Design review of a nanobody against an Andreprevotia Hpt domain

The target was an Hpt domain-containing protein from Andreprevotia, possibly represented by just one domain. The site lay across its helices and adjoining loops.

Target sequence: MFDPREELASIEATFVQLQQLLGMDMRGELLEAYFVTQDECLKRLAQALYAANSNEAVEAAHKLKGAAAQLGAAHMSVLCSQVEQHARAGRLDEVRRQWPPMSELAGQLGQALKR

Starting nanobody, numbered sequentially rather than by an antibody scheme: QVQLQESGGGLVQAGGSLRLSCAASGTISSFYLVGWYRQAPGKERELVAGIFGNGLILYADSVKGRFTISRDNAKNTVYLQMNSLKPEDTAVYYCAVIKRGDDNITELYQYWGQGTQVTVSS

Predicted structure:
Amino acid sequence: MFDPREELASIEATFVQLQQLLGMDMRGELLEAYFVTQDECLKRLAQALYAANSNEAVEAAHKLKGAAAQLGAAHMSVLCSQVEQHARAGRLDEVRRQWPPMSELAGQLGQALKR
Amino acid sequence: QVQLQESGGGLVQAGGSLRLSCAASGTISSFYLVGWYRQAPGKERELVAGIFGNGLILYADSVKGRFTISRDNAKNTVYLQMNSLKPEDTAVYYCAVIKRGDDNITELYQYWGQGTQVTVSS
């Protein structure tokens, strides 16, 4: 089950490590890129579910999975992987069941990280 | 384990150009970041340019507008095109990758090539 504090701690650990490895604070750039991608992919996924387009659901979930992993958003990455797997198998009913918790997590990340 | 091999270094006159190449043993598009660092004598190693897995590109302020990083995923190669070279660009240039931990995506590990010398004469 999702724990917002664990997700945020994982993201923060990524930023701390990047500062150490790069000698640069990349928080702003990475967060901006992430939320552009999150918004795009969630819109694509919702449209794919409405249209019963499993290929588009796969592509949207796969893209968000990569962006979440880049940020260190471990729970979002797992959710996207599950959505991707179900969409590849044509199980769009399972994808629809996972939409509300995914959408809720996305909102919580926005509230916590967009200021 | 990641193996990195740099090439393209050498001696060049100020104002000249060089292109560095780095061949990687893994799938370059799957790395968290791939890029170039440099170390001048008596100085700490510093980031020059990098490409994140999501495509975001970054440059050190000192090289913006003069250097261009790119990658060829089919050849697992990253390039650094260095134009308008200055004597202060003289350094050993290292290809580097950052990879996520296999078991824990919150851990980042960095791997280095052996380095290639770039010398810019005035």

On the target, the site combined a hydrophobic patch (L18, L21, L22, M24, M26 and L30) with polar residues such as Q17 and Q70 and the small residues A69, G72 and A74. Every structure and outcome here reflects a computational prediction, not a laboratory measurement. Each design was made from, and compared with, the best so far, called the incumbent. All replacements were in the binder.

According to the prediction, G53->R/N54->S in CDR2 bound the target better than the starting nanobody, and it became the incumbent. Binder N54 had rested against target Q70, whereas serine formed a hydrogen bond with it. Position 53 only grazed that glutamine before and after. The new bond was a plausible cause, although neither replacement was tested alone.

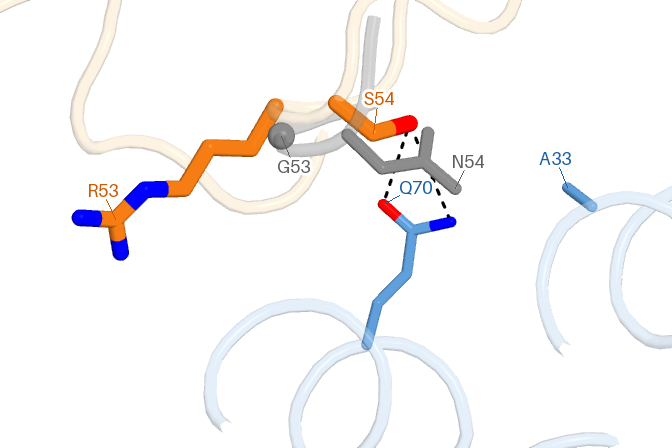
G53->R/N54->S near target A33 and Q70, with old side chains gray, new ones orange and target residues blue. Only one of the repeated predictions is pictured each time, with dashes for its possible hydrogen bonds; a bond that most other predictions lack is treated as absent in the text.

With R100->Q in CDR3, the modelled interaction gained strength, and the replacement was carried forward. Arginine had hydrogen-bonded to the target backbone at A69 and Q70. Glutamine kept only the bond to A69 but also packed against that residue, suggesting that a shorter, neutral side chain fitted more snugly.

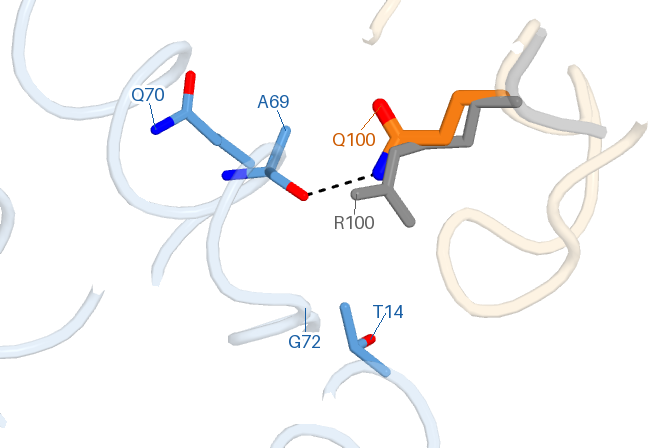
R100->Q beside target A69, Q70 and G72.

After L58->W/I98->Y, in CDR2 and CDR3, the nanobody was expected to bind far more loosely. Tryptophan reached target M24 as well as M26, and tyrosine stayed on target L21. However, binder T106 and L108 lost their backbone hydrogen bonds to target Q17, and binder Q110 left target L21. The added bulk may have displaced CDR3.

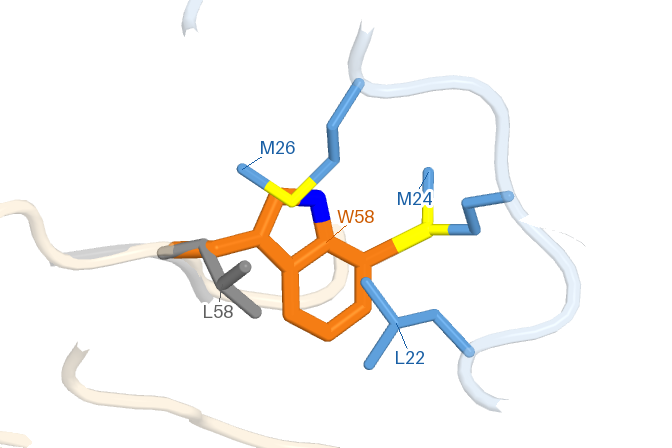
L58->W beside target L22, M24 and M26.

The design L33->W/L108->V, in CDR1 and CDR3, was a large predicted regression from the incumbent. Binder L33 had contacted target L22, while binder L108 had covered target Q17, L18 and L21 and bonded to Q17 through its backbone. The variant could not be placed reliably on the target, so no new contacts were available to explain the loss.

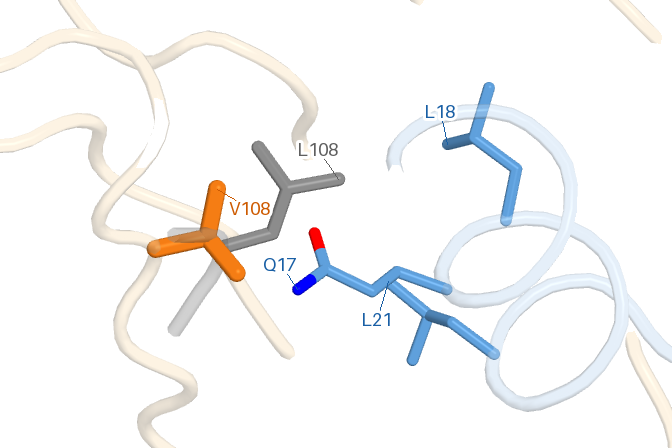
L108->V with target Q17, L18 and L21.

With R53->G/I105->P, the nanobody stood far below the incumbent in predicted binding. Position 53 made only marginal contact either way. In CDR3, isoleucine had lain across target A69, G72 and A74, but proline found no lasting contact, and binder T106 lost target S10. Proline may have distorted the loop, though removing the arginine could also have mattered.

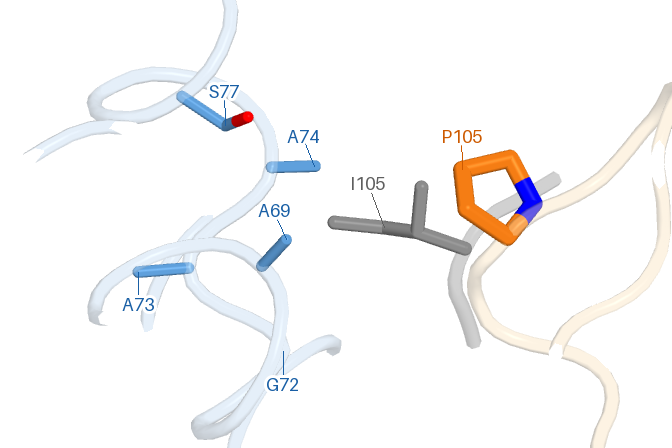
I105->P near target A69, G72 and A74.

After Y32->W/F52->I, in CDR1 and CDR2, the nanobody was expected to hold the target far more loosely than the incumbent did. Tryptophan preserved the tyrosine's packing against target L18 and Q70 and its bond to the Q70 backbone, and added contacts including target L30. Phenylalanine had spanned target L18, M26, L30 and Q70, whereas isoleucine reached only Q70. Uncovering that hydrophobic patch probably hurt, but the tryptophan could not be cleared of blame.

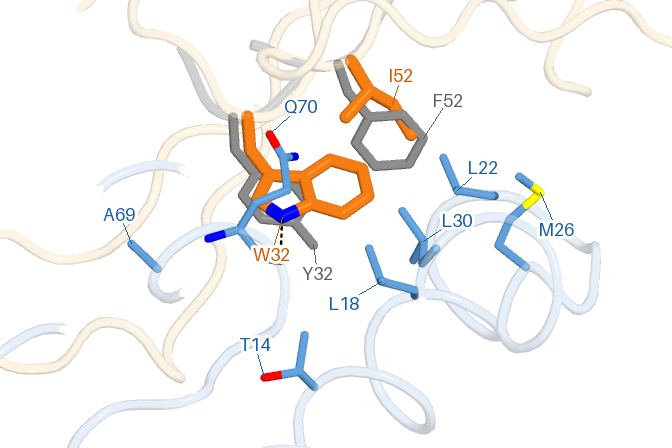
Y32->W/F52->I among target L18, M26, L30 and Q70.

The prediction had Y32->S/L108->F binding far worse than the incumbent. Serine kept none of the tyrosine's stable contacts. Phenylalanine added target T14 to the leucine's packing partners but lost the backbone hydrogen bond to target Q17. Either loss could have contributed.

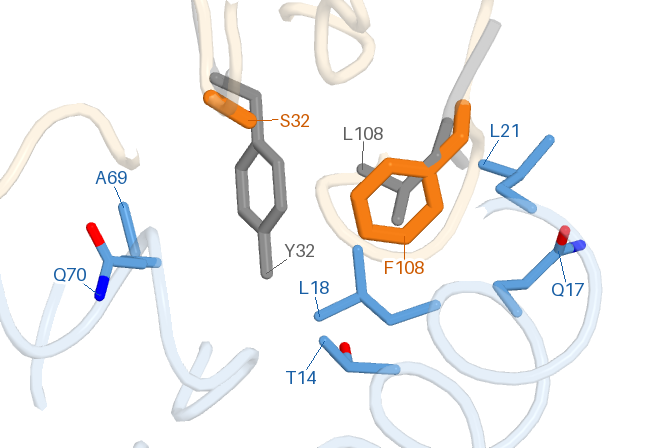
Y32->S/L108->F near target T14, Q17, L18 and Q70.

With Y32->I alone, the computed interaction lost much of its strength. Isoleucine still touched target Q70, but neither bonded to its backbone nor reached target L18. Binder S54 also lost its bond to target Q70, and new contacts from binder F52 and R53 did not compensate. This isolated the value of the tyrosine, which apparently supplied both a ring for packing and a well-placed hydroxyl.

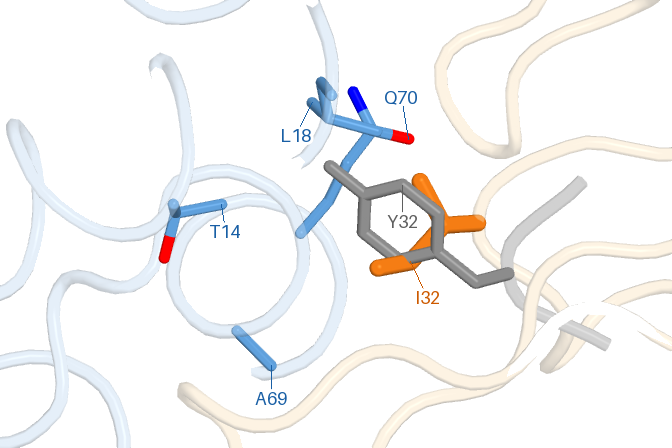
Y32->I beside target L18 and Q70.

After L58->A/Q110->I, the nanobody was predicted to bind tighter, and this design became the incumbent. Alanine retained the contact with target M26, while nearby binder L56 gained target L30. In CDR3, isoleucine took over the glutamine's contact with target L21. The smaller residue may have let CDR2 settle, and a nonpolar partner may have suited the target leucine, but the effects were not separated.

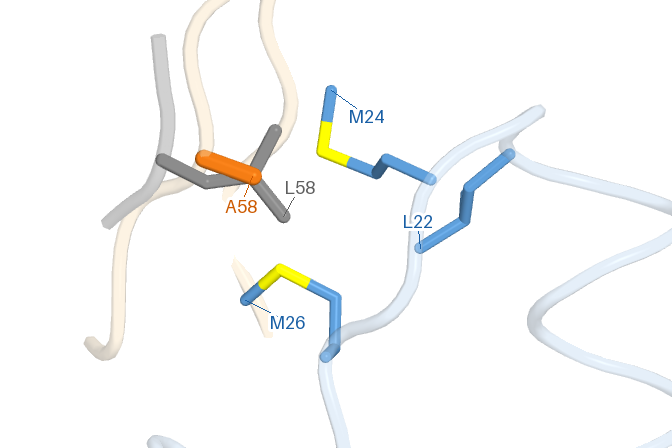
L58->A beside target L22, M24 and M26.

The design I105->F/T106->S brought no appreciable change in predicted binding and was not kept. Phenylalanine extended the isoleucine's footprint to target S77. Serine lay against target A13 and T14 instead of S10, and binder positions 106 and 108 both lost their backbone bonds to target Q17. Added packing may have offset the lost bonds.

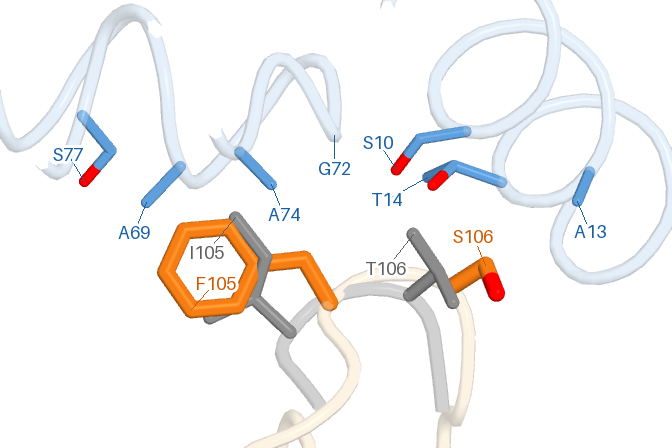
I105->F/T106->S near target S10, A13, T14, A74 and S77.

With Q100->F/I110->Y, the nanobody fell far below the incumbent in computed affinity. Phenylalanine lay against target A69 and Q70 but could not reproduce the glutamine's hydrogen bond, and tyrosine lost hold of target L21. Binder L33 also left target L22, and binder F52 left target L18 and Q70, suggesting that the disturbance spread across the interface.

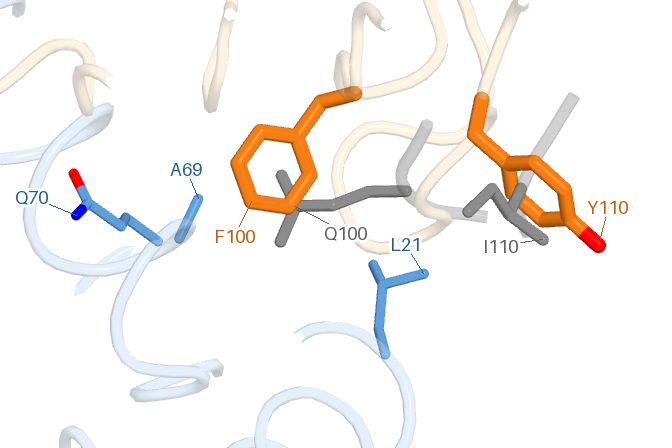
Q100->F/I110->Y with target L21, A69 and Q70.

After T106->S alone, the nanobody was predicted to hold on about as tightly as the incumbent, which stayed in place. Serine kept the contact with target S10 and the backbone bond to target Q17, and added target A13. The threonine's methyl group therefore seemed dispensable.

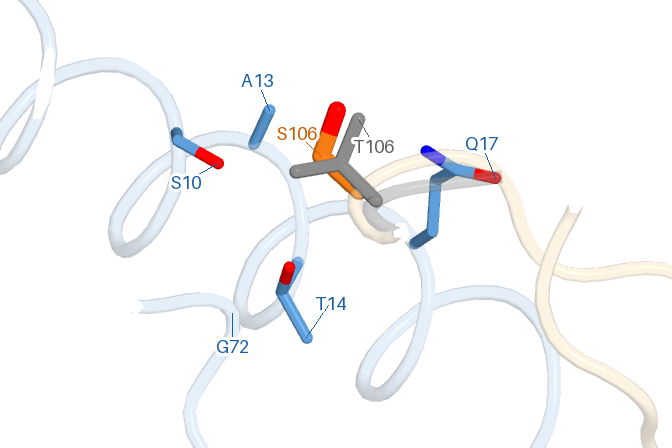
T106->S beside target S10, A13 and Q17.

As modelled, Y32->D/Y59->F bound far worse than the incumbent. Aspartate merely brushed target Q70, giving up the tyrosine's packing and hydrogen bond. Position 59 in CDR2 stayed at the fringe of target M24. A short, charged residue beside the hydrophobic patch was the likelier cause, although it was not tested separately.

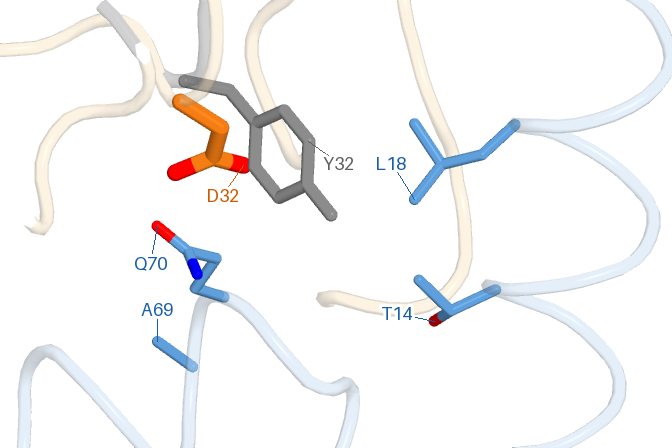
Y32->D near target L18 and Q70.

With R53->K/S54->M, the computed interaction kept roughly the incumbent's strength, and the pair was not adopted. Lysine, like arginine, hardly engaged the target. Methionine lost the serine's side-chain bond to target Q70, but kept the bond from its own backbone and packed against target G66, A67 and Q70. Packing may have substituted for the polar contact.

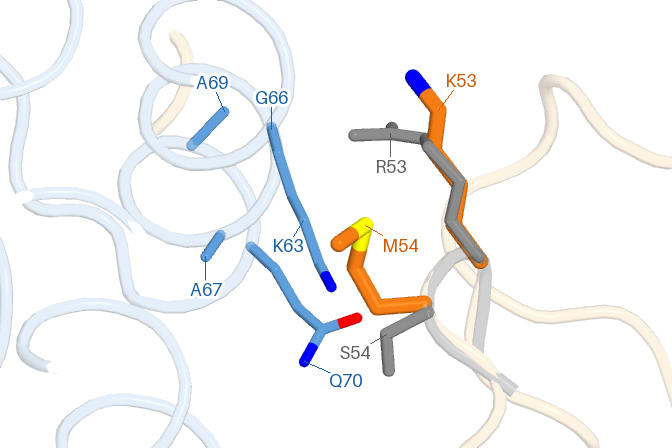
R53->K/S54->M beside target G66, A67 and Q70.

After K99->Q in CDR3, the nanobody was expected to bind as before, and the incumbent remained. Neither side chain made persistent contact with the target, consistent with the charge there mattering little.

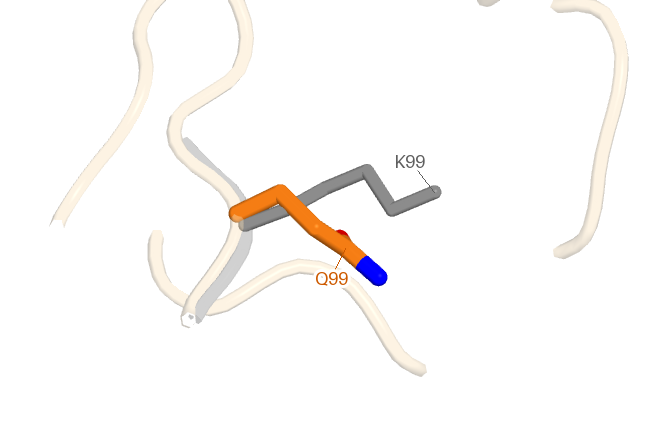
K99->Q, with no target residue close enough to draw.

The design Y32->I/T106->H marked a steep regression in expected binding. Histidine kept the backbone bond to target Q17 and added a hydrogen bond to target S10, but isoleucine only skimmed target L18 and Q70. Binder L33, S54 and I105 also lost contacts, although binder F52 gained target L22. Since Y32->I had already been very costly alone, the result said little about histidine.

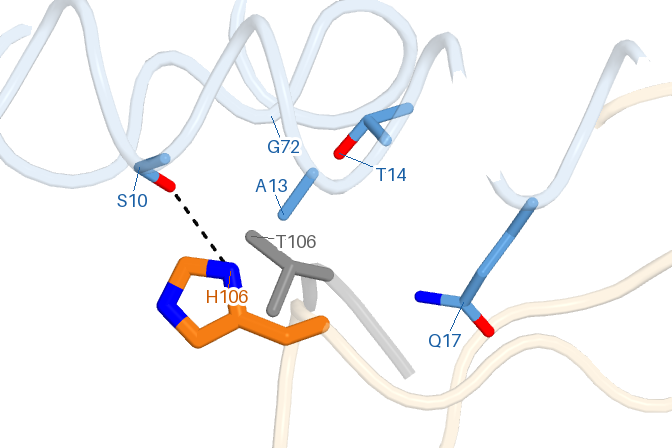
T106->H beside target S10, A13 and Q17.

With Q100->F/L108->F, the nanobody was predicted to place far below the incumbent as a binder. Position 100 lost its bond to the backbone of target A69 and scarcely touched it. Phenylalanine at 108 kept the leucine's contacts and added target T14, yet binder I105 lost target A69 and binder I110 lost target L21. The two rings may have unsettled CDR3.

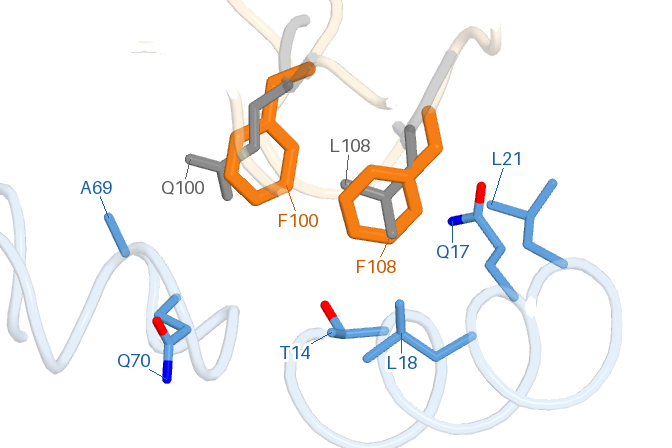
Q100->F/L108->F among target T14, Q17, L21 and A69.

After Y32->H/R53->D, the modelled hold on the target was far looser than the incumbent's. Histidine still packed against target L18 and Q70 but lacked the tyrosine's bond to the target backbone. Aspartate made closer contact with target Q70 than arginine had, while binder S54 lost its side-chain bond there and binder L33 left target L22. A ring alone may have been insufficient at position 32, though the charge reversal could also have contributed.

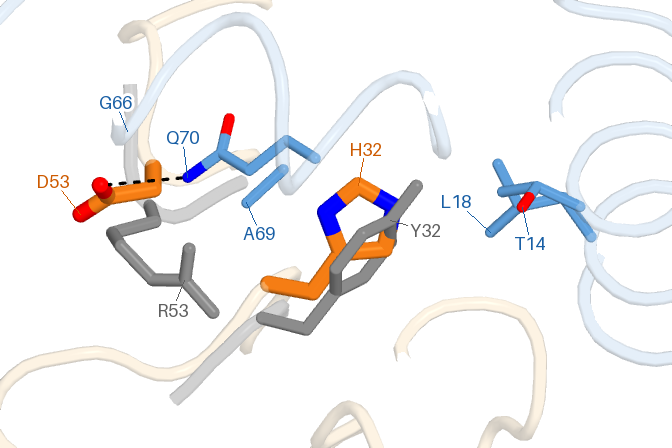
Y32->H/R53->D near target L18, G66 and Q70.

The best design overall carried G53->R/N54->S/L58->A/R100->Q/Q110->I. It was predicted to bind far better than the starting nanobody, with a confidently modelled interface.

Final sequence: QVQLQESGGGLVQAGGSLRLSCAASGTISSFYLVGWYRQAPGKERELVAGIFRSGLIAYADSVKGRFTISRDNAKNTVYLQMNSLKPEDTAVYYCAVIKQGDDNITELYIYWGQGTQVTVSS

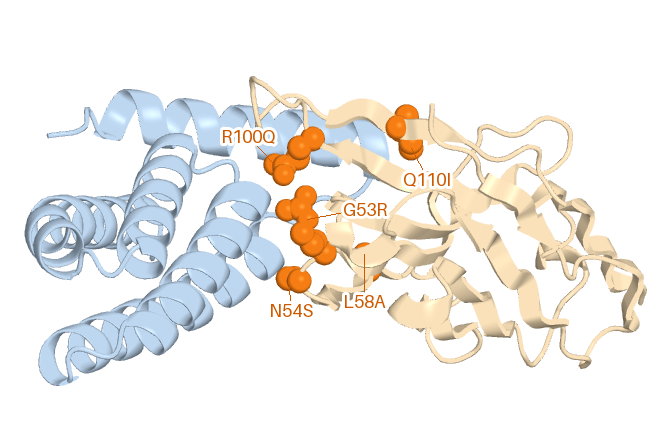
The final complex, with the target pale blue, the binder pale orange and side chains that differ from the start as orange spheres.

The predictions favored a binder that covered the target's hydrophobic patch and made hydrogen bonds around it. Binder Y32 had the clearest support, packing against target L18 and Q70 while bonding to the Q70 backbone. The preferred nonpolar cover was aromatic F52 over target L18, M26 and L30, leucines at 33 and 47 on target L22, and aliphatic I98, L108 and I110 around target L21, with a small residue at 58. Binder I105 covered target A69, G72 and A74. Much of this evidence came from paired replacements, and binder L47 was never varied.

The favored polar contacts ran from a glutamine at binder position 100 to the backbone of target A69, from binder S54 to target Q70, and from the binder backbone at 106 and 108 to target Q17. Binder positions 53, 54, 99, 105 and 106 tolerated some change without gain. The predictions argued against replacing Y32 and, less specifically, against combinations that shrank F52, put proline at 105, or brought aromatic bulk into positions 33, 58, 98, 100, 108 or 110. A larger side chain often gained local contacts while the design lost others elsewhere.